# Minibinder variants against a carrier domain-containing protein

The target is a carrier domain-containing protein from Enterobacterales.

Target sequence: MVQPNDSVPEAHNYAALEALILEKLALQLMTPTTLAADVPFSSLGVDSVGVVILVAELESTLDFVFNPEDLDMKYFSNAASLAALLGEKYHLTGPQA

Starting binder sequence: SPALLRRVQALIMQVFVEARDRYVAVQDRPELSSEEKEELMLEIYEDALDRIEELREEYGEDNPEVNRAVDRAKALAGFLHVFYLNQ

Here is the predicted structure of the unmutated complex.
């Protein structure tokens, strides 16, 4: 049961969430290269296990659990789409929340 | 209990790594039809689900964190399966 009380419905840029996602991907890929939020995960060499690892790291870092219906390729295509899911549906702002 | 959860999580990751390797091996068989590949991939998925559910049977009693990890892993197994069906 979620009872969001007085959560401010404001237009957030999701830059902190995007940065977190890209940081976890850079660590997983062992690359110093700056990754762009709109680059597809598949073009970065992230395979299916890489997505599973990303899910686990985000759940641990942000202290939440994905609903099964949200484990969908339309959200897991790039860092921007995933950050939007986290911000809009899960009301997350970043690791320091 | 945290050591138990870490053990379960490691076993779950092993299931996924092994499933990924099996899926890739099926994809890399040009002699197989699409229908044959899908049948083999279903077997991989069902085996992964069975292995994940065994962890609940072994470690889930009085461990709600283990039960949550198992439930999440089963959803992730489905995500992995759809990923390979769409390749």
């Amino acid at each position: 049961m979620v009872q969001p009380n007085d959560s401010v419905p404001e237009a957030h840029n999701y830059a902190a969430l995007e940065a977190l996602i890209l940081e976890k991907l850079a660590l997983q890929l062992m690359t110093p290269t700056t990754l762009a939020a709109d680059v597809p995960f598949s073009s970065l060499g992230v395979d299916s296990v890489g997505v599973v690892i990303l899910v686990a790291e985000l759940e641990s870092t942000l202290d939440f659990v994905f609903n099964p219906e949200d484990l969908d390729m339309k959200y897991f295509s790039n860092a921007a789409s995933l950050a939007a899911l986290l911000g809009e549906k899960y009301h997350l702002t970043g690791p320091q929340a | 209990s945290p050591a138990l959860l870490r053990r379960v999580q490691a076993l779950i990751m092993q299931v996924f790594v092994e499933a990924r390797d099996r899926y890739v091996a099926v994809q890399d068989r040009p002699e197989l039809s699409s229908e044959e590949k899908e049948e083999l991939m279903l077997e991989i998925y069902e085996d992964a689900l069975d292995r994940i559910e065994e962890l609940r049977e072994e470690y889930g009693e009085d461990n709600p964190e283990v039960n949550r990890a198992v439930d999440r892993a089963k959803a992730l197994a489905g995500f992995l399966h759809v990923f390979y069906l769409n390749q």

All the complexes here are computed models, and the binding outcomes drawn from them are predictions, not measurements.

## Helices 1 and 3 around target Asp47, Ser48 and Val49

The first trial pairs Arg20→Met in binder helix 1 with Leu76→Ile in helix 3, and the complex is predicted to form less readily. Neither this variant nor the start can be placed reliably on the target, so contacts cannot explain the loss. The start remains the working design.

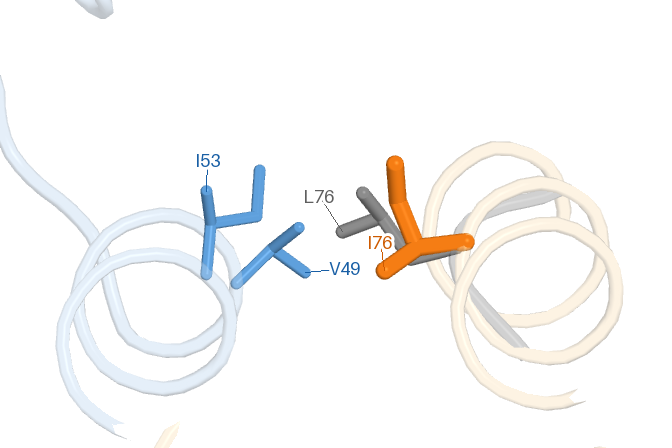
Leu76→Ile, with the old binder laid onto the new pose, showing the old side chain in gray, the new in orange and target Val49 and Ile53 in blue. Each close-up shows one of several predicted models, with close polar atoms joined by dashes; the discussion ignores those that don't recur across predictions.

With Phe16→Leu in helix 1 and Tyr84→His in helix 3, the modelled interaction benefits greatly. The binder now takes a well-defined position: His84 lies against target Ser48 and hydrogen-bonds to it, while Leu16 grazes target Val49 and Val52. Smaller side chains may let the helices seat better, though neither substitution can be credited alone. Both enter the working design.

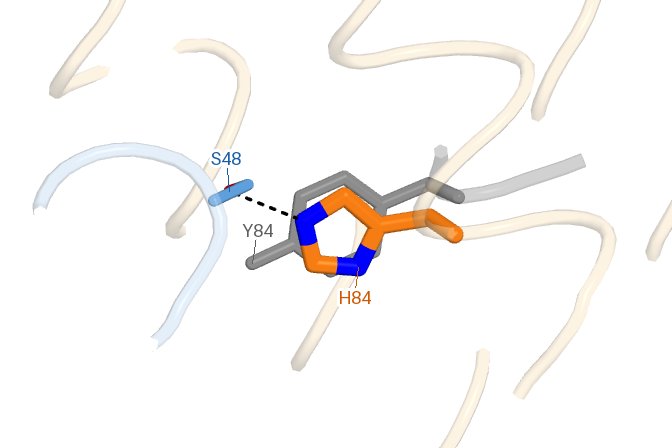
Tyr84→His beside target Ser48.

Carrying Arg20→Ile and Phe83→Val, the binder is expected to fall far short of the working design. Arg20 forms a salt bridge with target Asp47 and rests on Val49; isoleucine touches Ser48 and Val49 but has no charge to offer. In helix 3, Phe83 covers target Asp47, Ser48 and Met73, whereas valine hardly reaches Ser48. New packing of binder Arg72 against target Glu59 does not compensate.

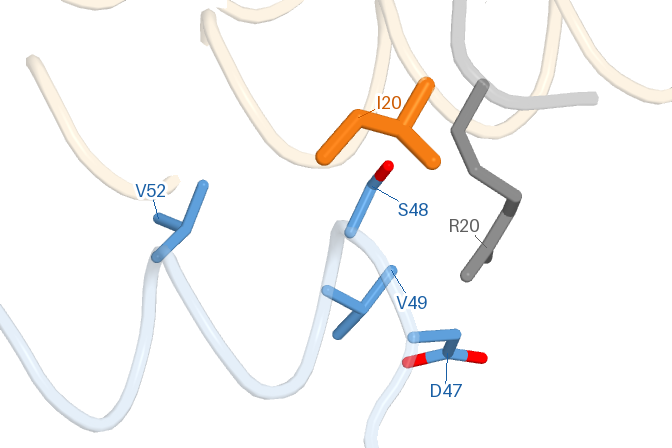
Arg20→Ile with target Asp47, Ser48, Val49 and Val52.

For Arg20→Ile alone, the prediction is a large loss of affinity. The salt bridge goes, as does the packing of binder Val17 on target Val49 and binder Leu76 on target Val52. This substitution is therefore costly even with Phe83 intact.

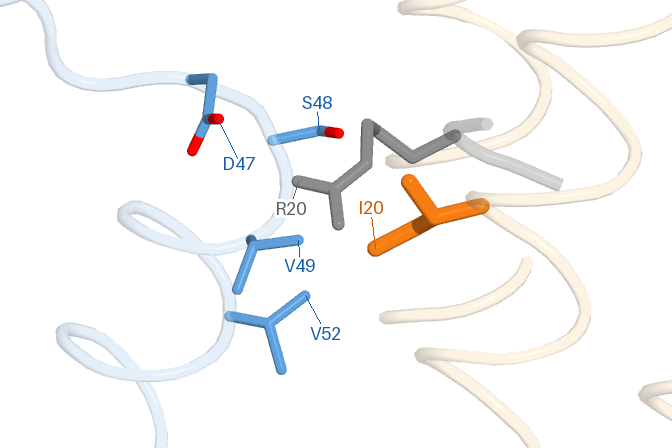
Arg20→Ile as a single substitution, near target Asp47, Ser48, Val49 and Val52.

On Arg20→Phe, the computed verdict is a heavy loss. A phenyl ring cannot pair with the charge of target Asp47, and the binder no longer has a dependable placement, which suggests that arginine helps to orient it.

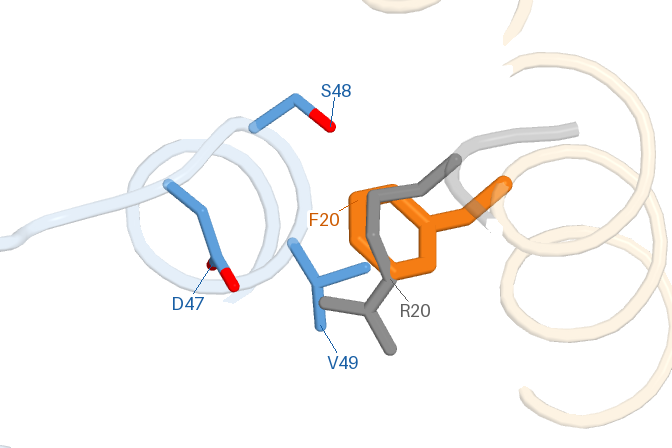
Arg20→Phe with target Asp47, Ser48 and Val49.

Set against the working design, the Val17→Met variant is about equal in predicted binding. Either side chain reaches from helix 1 to target Val49, so the extra length apparently adds little. Val17 stays.

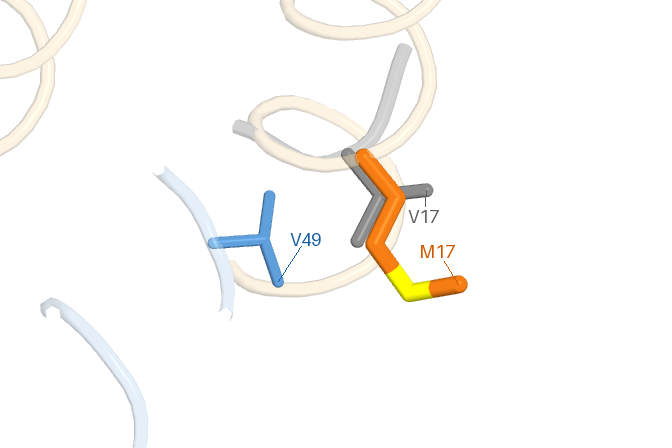
Val17→Met beside target Val49.

## The target's Leu71 loop and the helix bearing Val49 and Val52

Upon Val82→Arg in helix 3, the complex is predicted to form more readily. Valine only brushes target Met73, but arginine hydrogen-bonds to the backbone of target Leu71. Loops often leave carbonyl oxygens free, and a long side chain tipped with donors is well suited to reaching one. Arg82 joins the working design.

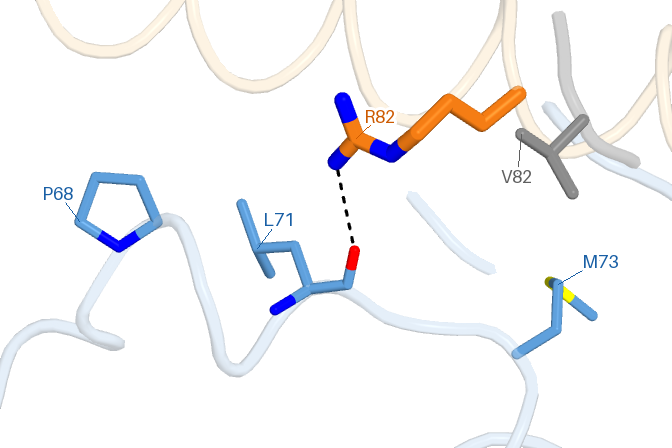
Val82→Arg with target Pro68, Leu71 and Met73.

When Met13→Phe is combined with Val17→Met, the modelled interaction suffers badly. In helix 1, Met13 skims target Val49, Val52 and Ile53, while phenylalanine presses on Val49 and Ile53; binder position 17 keeps its Val49 contact. Since Met17 is neutral in the earlier background, suspicion falls on the rigid ring, which may fit poorly despite its closer contact.

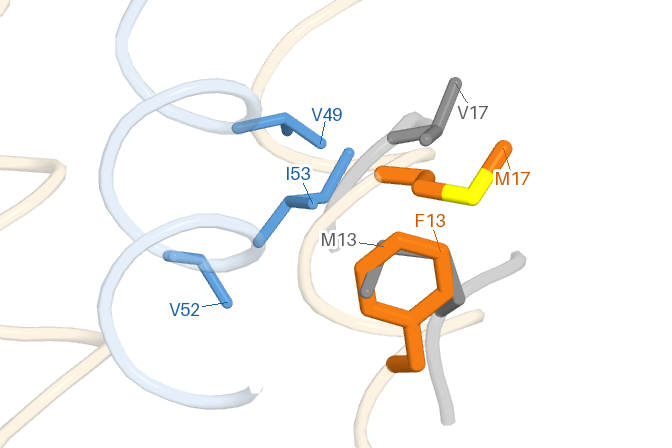
Met13→Phe and Val17→Met with target Val49, Val52 and Ile53.

With Arg20→Met, the binder is predicted to underperform the working design by a wide margin. Methionine preserves the contact with target Val49 but loses the salt bridge to Asp47, pointing to arginine's charged tip as the part that matters.

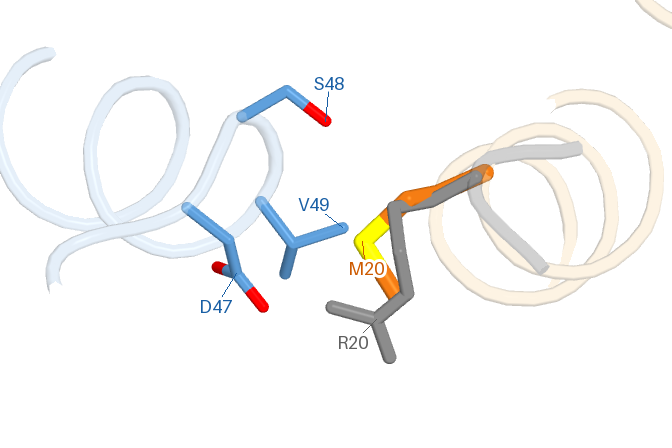
Arg20→Met with target Asp47, Ser48 and Val49.

For Leu76→Val in helix 3, the prediction is essentially no change in affinity. Both branched, nonpolar side chains sit against target Val52, and the shorter seems sufficient. The working design keeps Leu76.

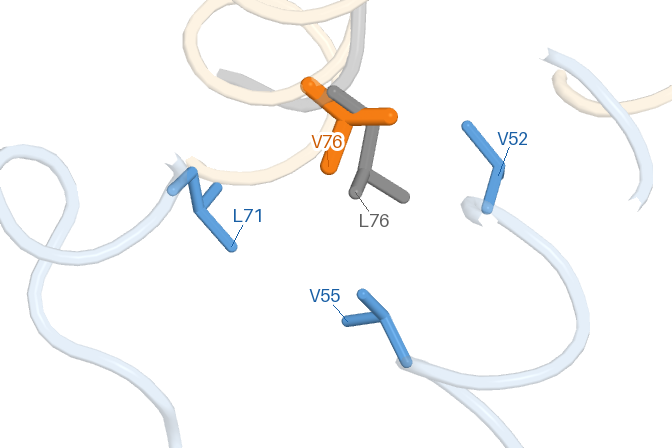
Leu76→Val with target Val52, Val55 and Leu71.

On Leu76→Ala with Leu80→Phe, the computed verdict is a loss. Alanine keeps only a faint touch on target Val52 and Leu71. One turn along, Phe80 extends leucine's contact with target Ser48 to Val49 and Val52. Binder Phe79 also stops packing against target Phe76, and binder His84 against target Ser48. Moving bulk along the helix may unseat it, but the two effects cannot be separated.

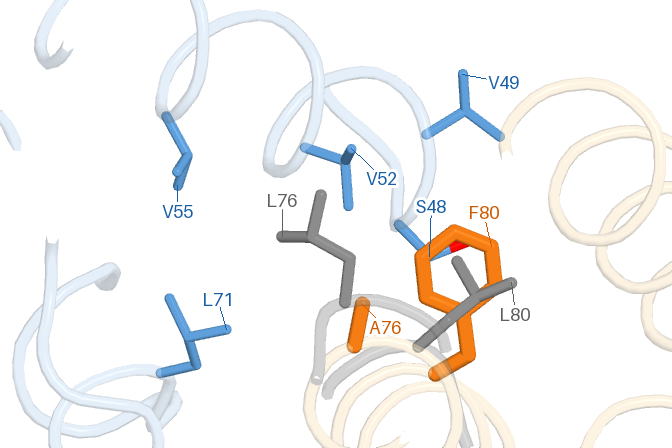
Leu76→Ala and Leu80→Phe with target Ser48, Val49, Val52, Val55 and Leu71.

Compared with the working design, the Arg82→Tyr variant has inferior predicted binding. Tyrosine lies against target Asp72 and hydrogen-bonds to it, but gives up the bond to the Leu71 backbone. That backbone bond may be worth more, or a positive charge may suit a loop that carries an aspartate.

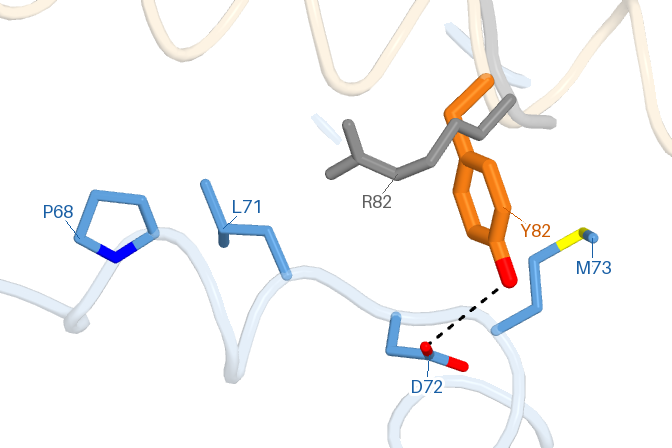
Arg82→Tyr with target Pro68, Leu71, Asp72 and Met73.

Upon Val17→Leu and Leu76→Met, the complex is expected to form far less readily. Leu17 still meets target Val49, and Met76 reaches target Val55 as well as Val52, while binder Phe79 loses target Phe76. These small shifts do not explain so large a drop, or show which substitution causes it.

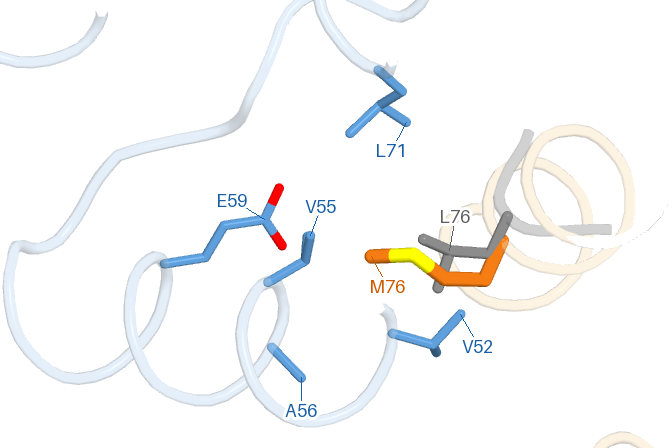
Leu76→Met with target Val52, Val55, Ala56, Glu59 and Leu71.

With Arg20→Tyr, the modelled interaction suffers severely. Tyrosine contacts target Asp47 and Val49 and even hydrogen-bonds to Asp47, but binder Val17 comes away from Val49. A neutral donor on a stiff ring appears to be a poor replacement for the salt bridge.

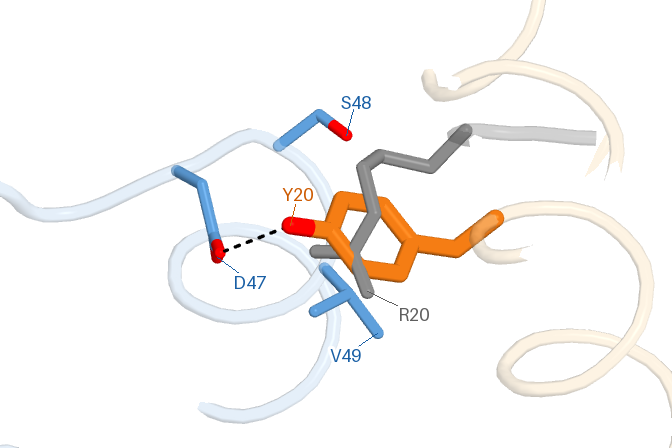
Arg20→Tyr with target Asp47, Ser48 and Val49.

## The middle of helix 3 and its neighbours on helix 1

Given Phe79→Met and Leu80→Asp, the binder is predicted to perform far below the working design. Phe79 spans target Val51, Leu71, Asp72, Met73 and Phe76; methionine lets go of Val51 and Leu71. Asp80 adds hydrogen bonds to the side chain and backbone of target Ser48, yet binder His84 loses its bond to that serine, Phe83 its packing there, and Arg82 its bond to target Leu71. New contacts from binder Met13 to target Val52 and binder Arg72 to target Leu71 do not make up the difference. Both removing the ring and partly burying a charge near target Asp47 could contribute.

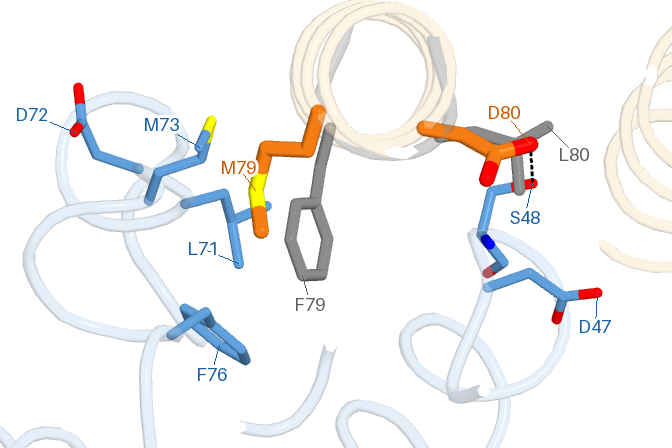
Phe79→Met and Leu80→Asp, with the old binder laid onto the new pose, near target Asp47, Ser48, Leu71, Asp72, Met73 and Phe76.

For Arg20→Asn with Ala75→Glu, the prediction is a steep loss of affinity. The variant has no trustworthy docked position. Losing the salt bridge to target Asp47 could be enough, judging by the other Arg20 variants, so the effect of glutamate where alanine lightly touches target Leu71 remains unknown.

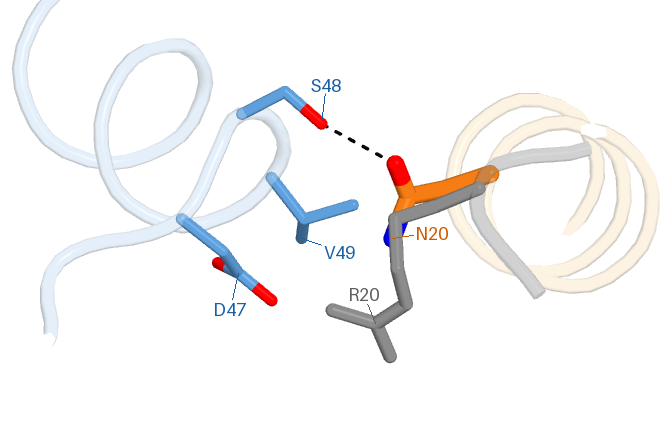
Arg20→Asn with target Asp47, Ser48 and Val49.

On Leu16→Tyr with Phe79→Ile, the computed verdict is a large loss. Tyr16 sits more firmly on target Val52 than leucine does, and Ile79 keeps phenylalanine's partners except target Phe76. Restoring a ring at position 16 may crowd the interface, and removing one at 79 may leave it less well filled, but neither is tested alone.

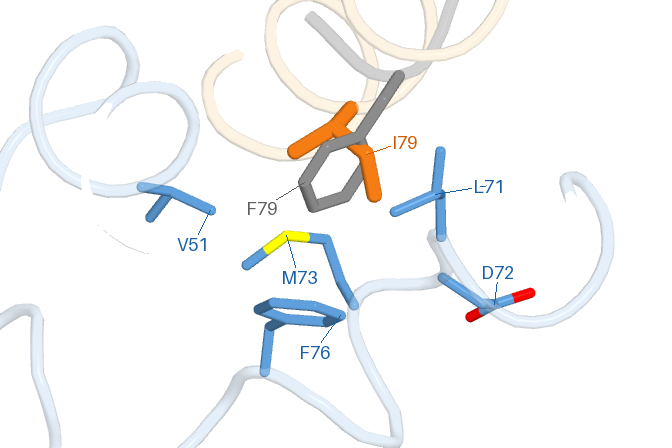
Phe79→Ile with target Val51, Leu71, Asp72, Met73 and Phe76.

Set against the working design, the variant with Arg72→His and Phe79→Tyr has superior predicted binding. Binder Arg72 forms a salt bridge with target Glu59 and touches Val65; histidine instead lies against Glu59 and hydrogen-bonds to it. Tyr79 retains target Val51, Leu71, Asp72 and Met73 but not Phe76, so that contact seems dispensable. Binder Met13 and Leu16 now settle onto target Val52, and binder Leu76 onto target Leu71, suggesting a snugger overall fit. The gain belongs to the pair, and both are kept.

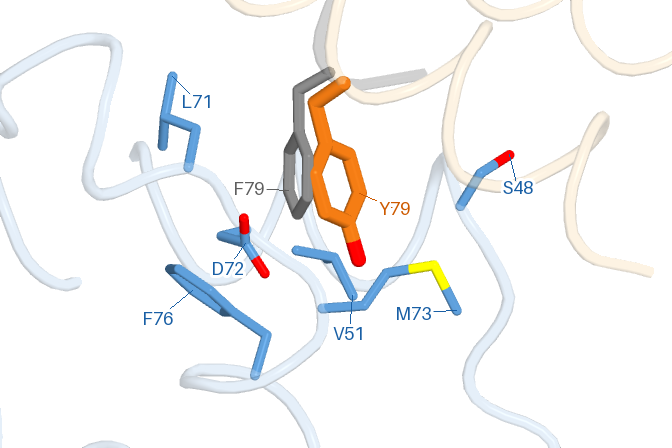
Phe79→Tyr with target Ser48, Val51, Leu71, Asp72, Met73 and Phe76.

## The whole interface

The best design of the series carries Phe16→Leu, Arg72→His, Phe79→Tyr, Val82→Arg and Tyr84→His. It is predicted to bind far better than the start, and its interface is modelled with confidence.

Final binder sequence: SPALLRRVQALIMQVLVEARDRYVAVQDRPELSSEEKEELMLEIYEDALDRIEELREEYGEDNPEVNRAVDHAKALAGYLHRFHLNQ

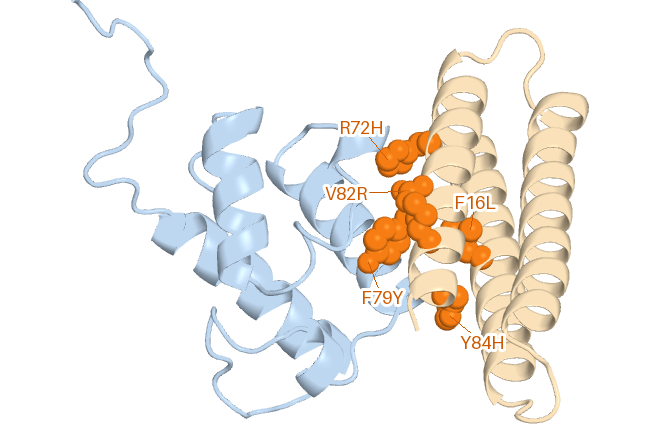
The final complex, with the target in pale blue, the binder in pale orange and side chains that differ from the start as orange spheres.

On helix 1, the predictions most clearly favor arginine at position 20, paired with target Asp47. Beside it they favor nonaromatic, nonpolar side chains, with Met13 and Leu16 on target Val52 and valine or methionine at 17 on target Val49.

On helix 3, they favor Tyr79 and Phe83 as aromatic surfaces spanning the target's helix and its Met73 loop, leucine or valine at 76 against target Val52, and Leu80 against target Ser48. Hydrogen bonds run from Arg82 to the target Leu71 backbone, His84 to target Ser48 and His72 to target Glu59, although the evidence for the histidines, Tyr79, Phe83 and Leu80 comes only from paired substitutions. Binder Ala75 and Asn86 add packing on target Pro68 and Met73, respectively.

The predictions argue against replacing Arg20 with a neutral residue, even one that hydrogen-bonds, and against tyrosine in place of Arg82. Less certainly, they disfavor rings at 13 and 16, loss of the rings at 79 and 83, and phenylalanine or aspartate at 80.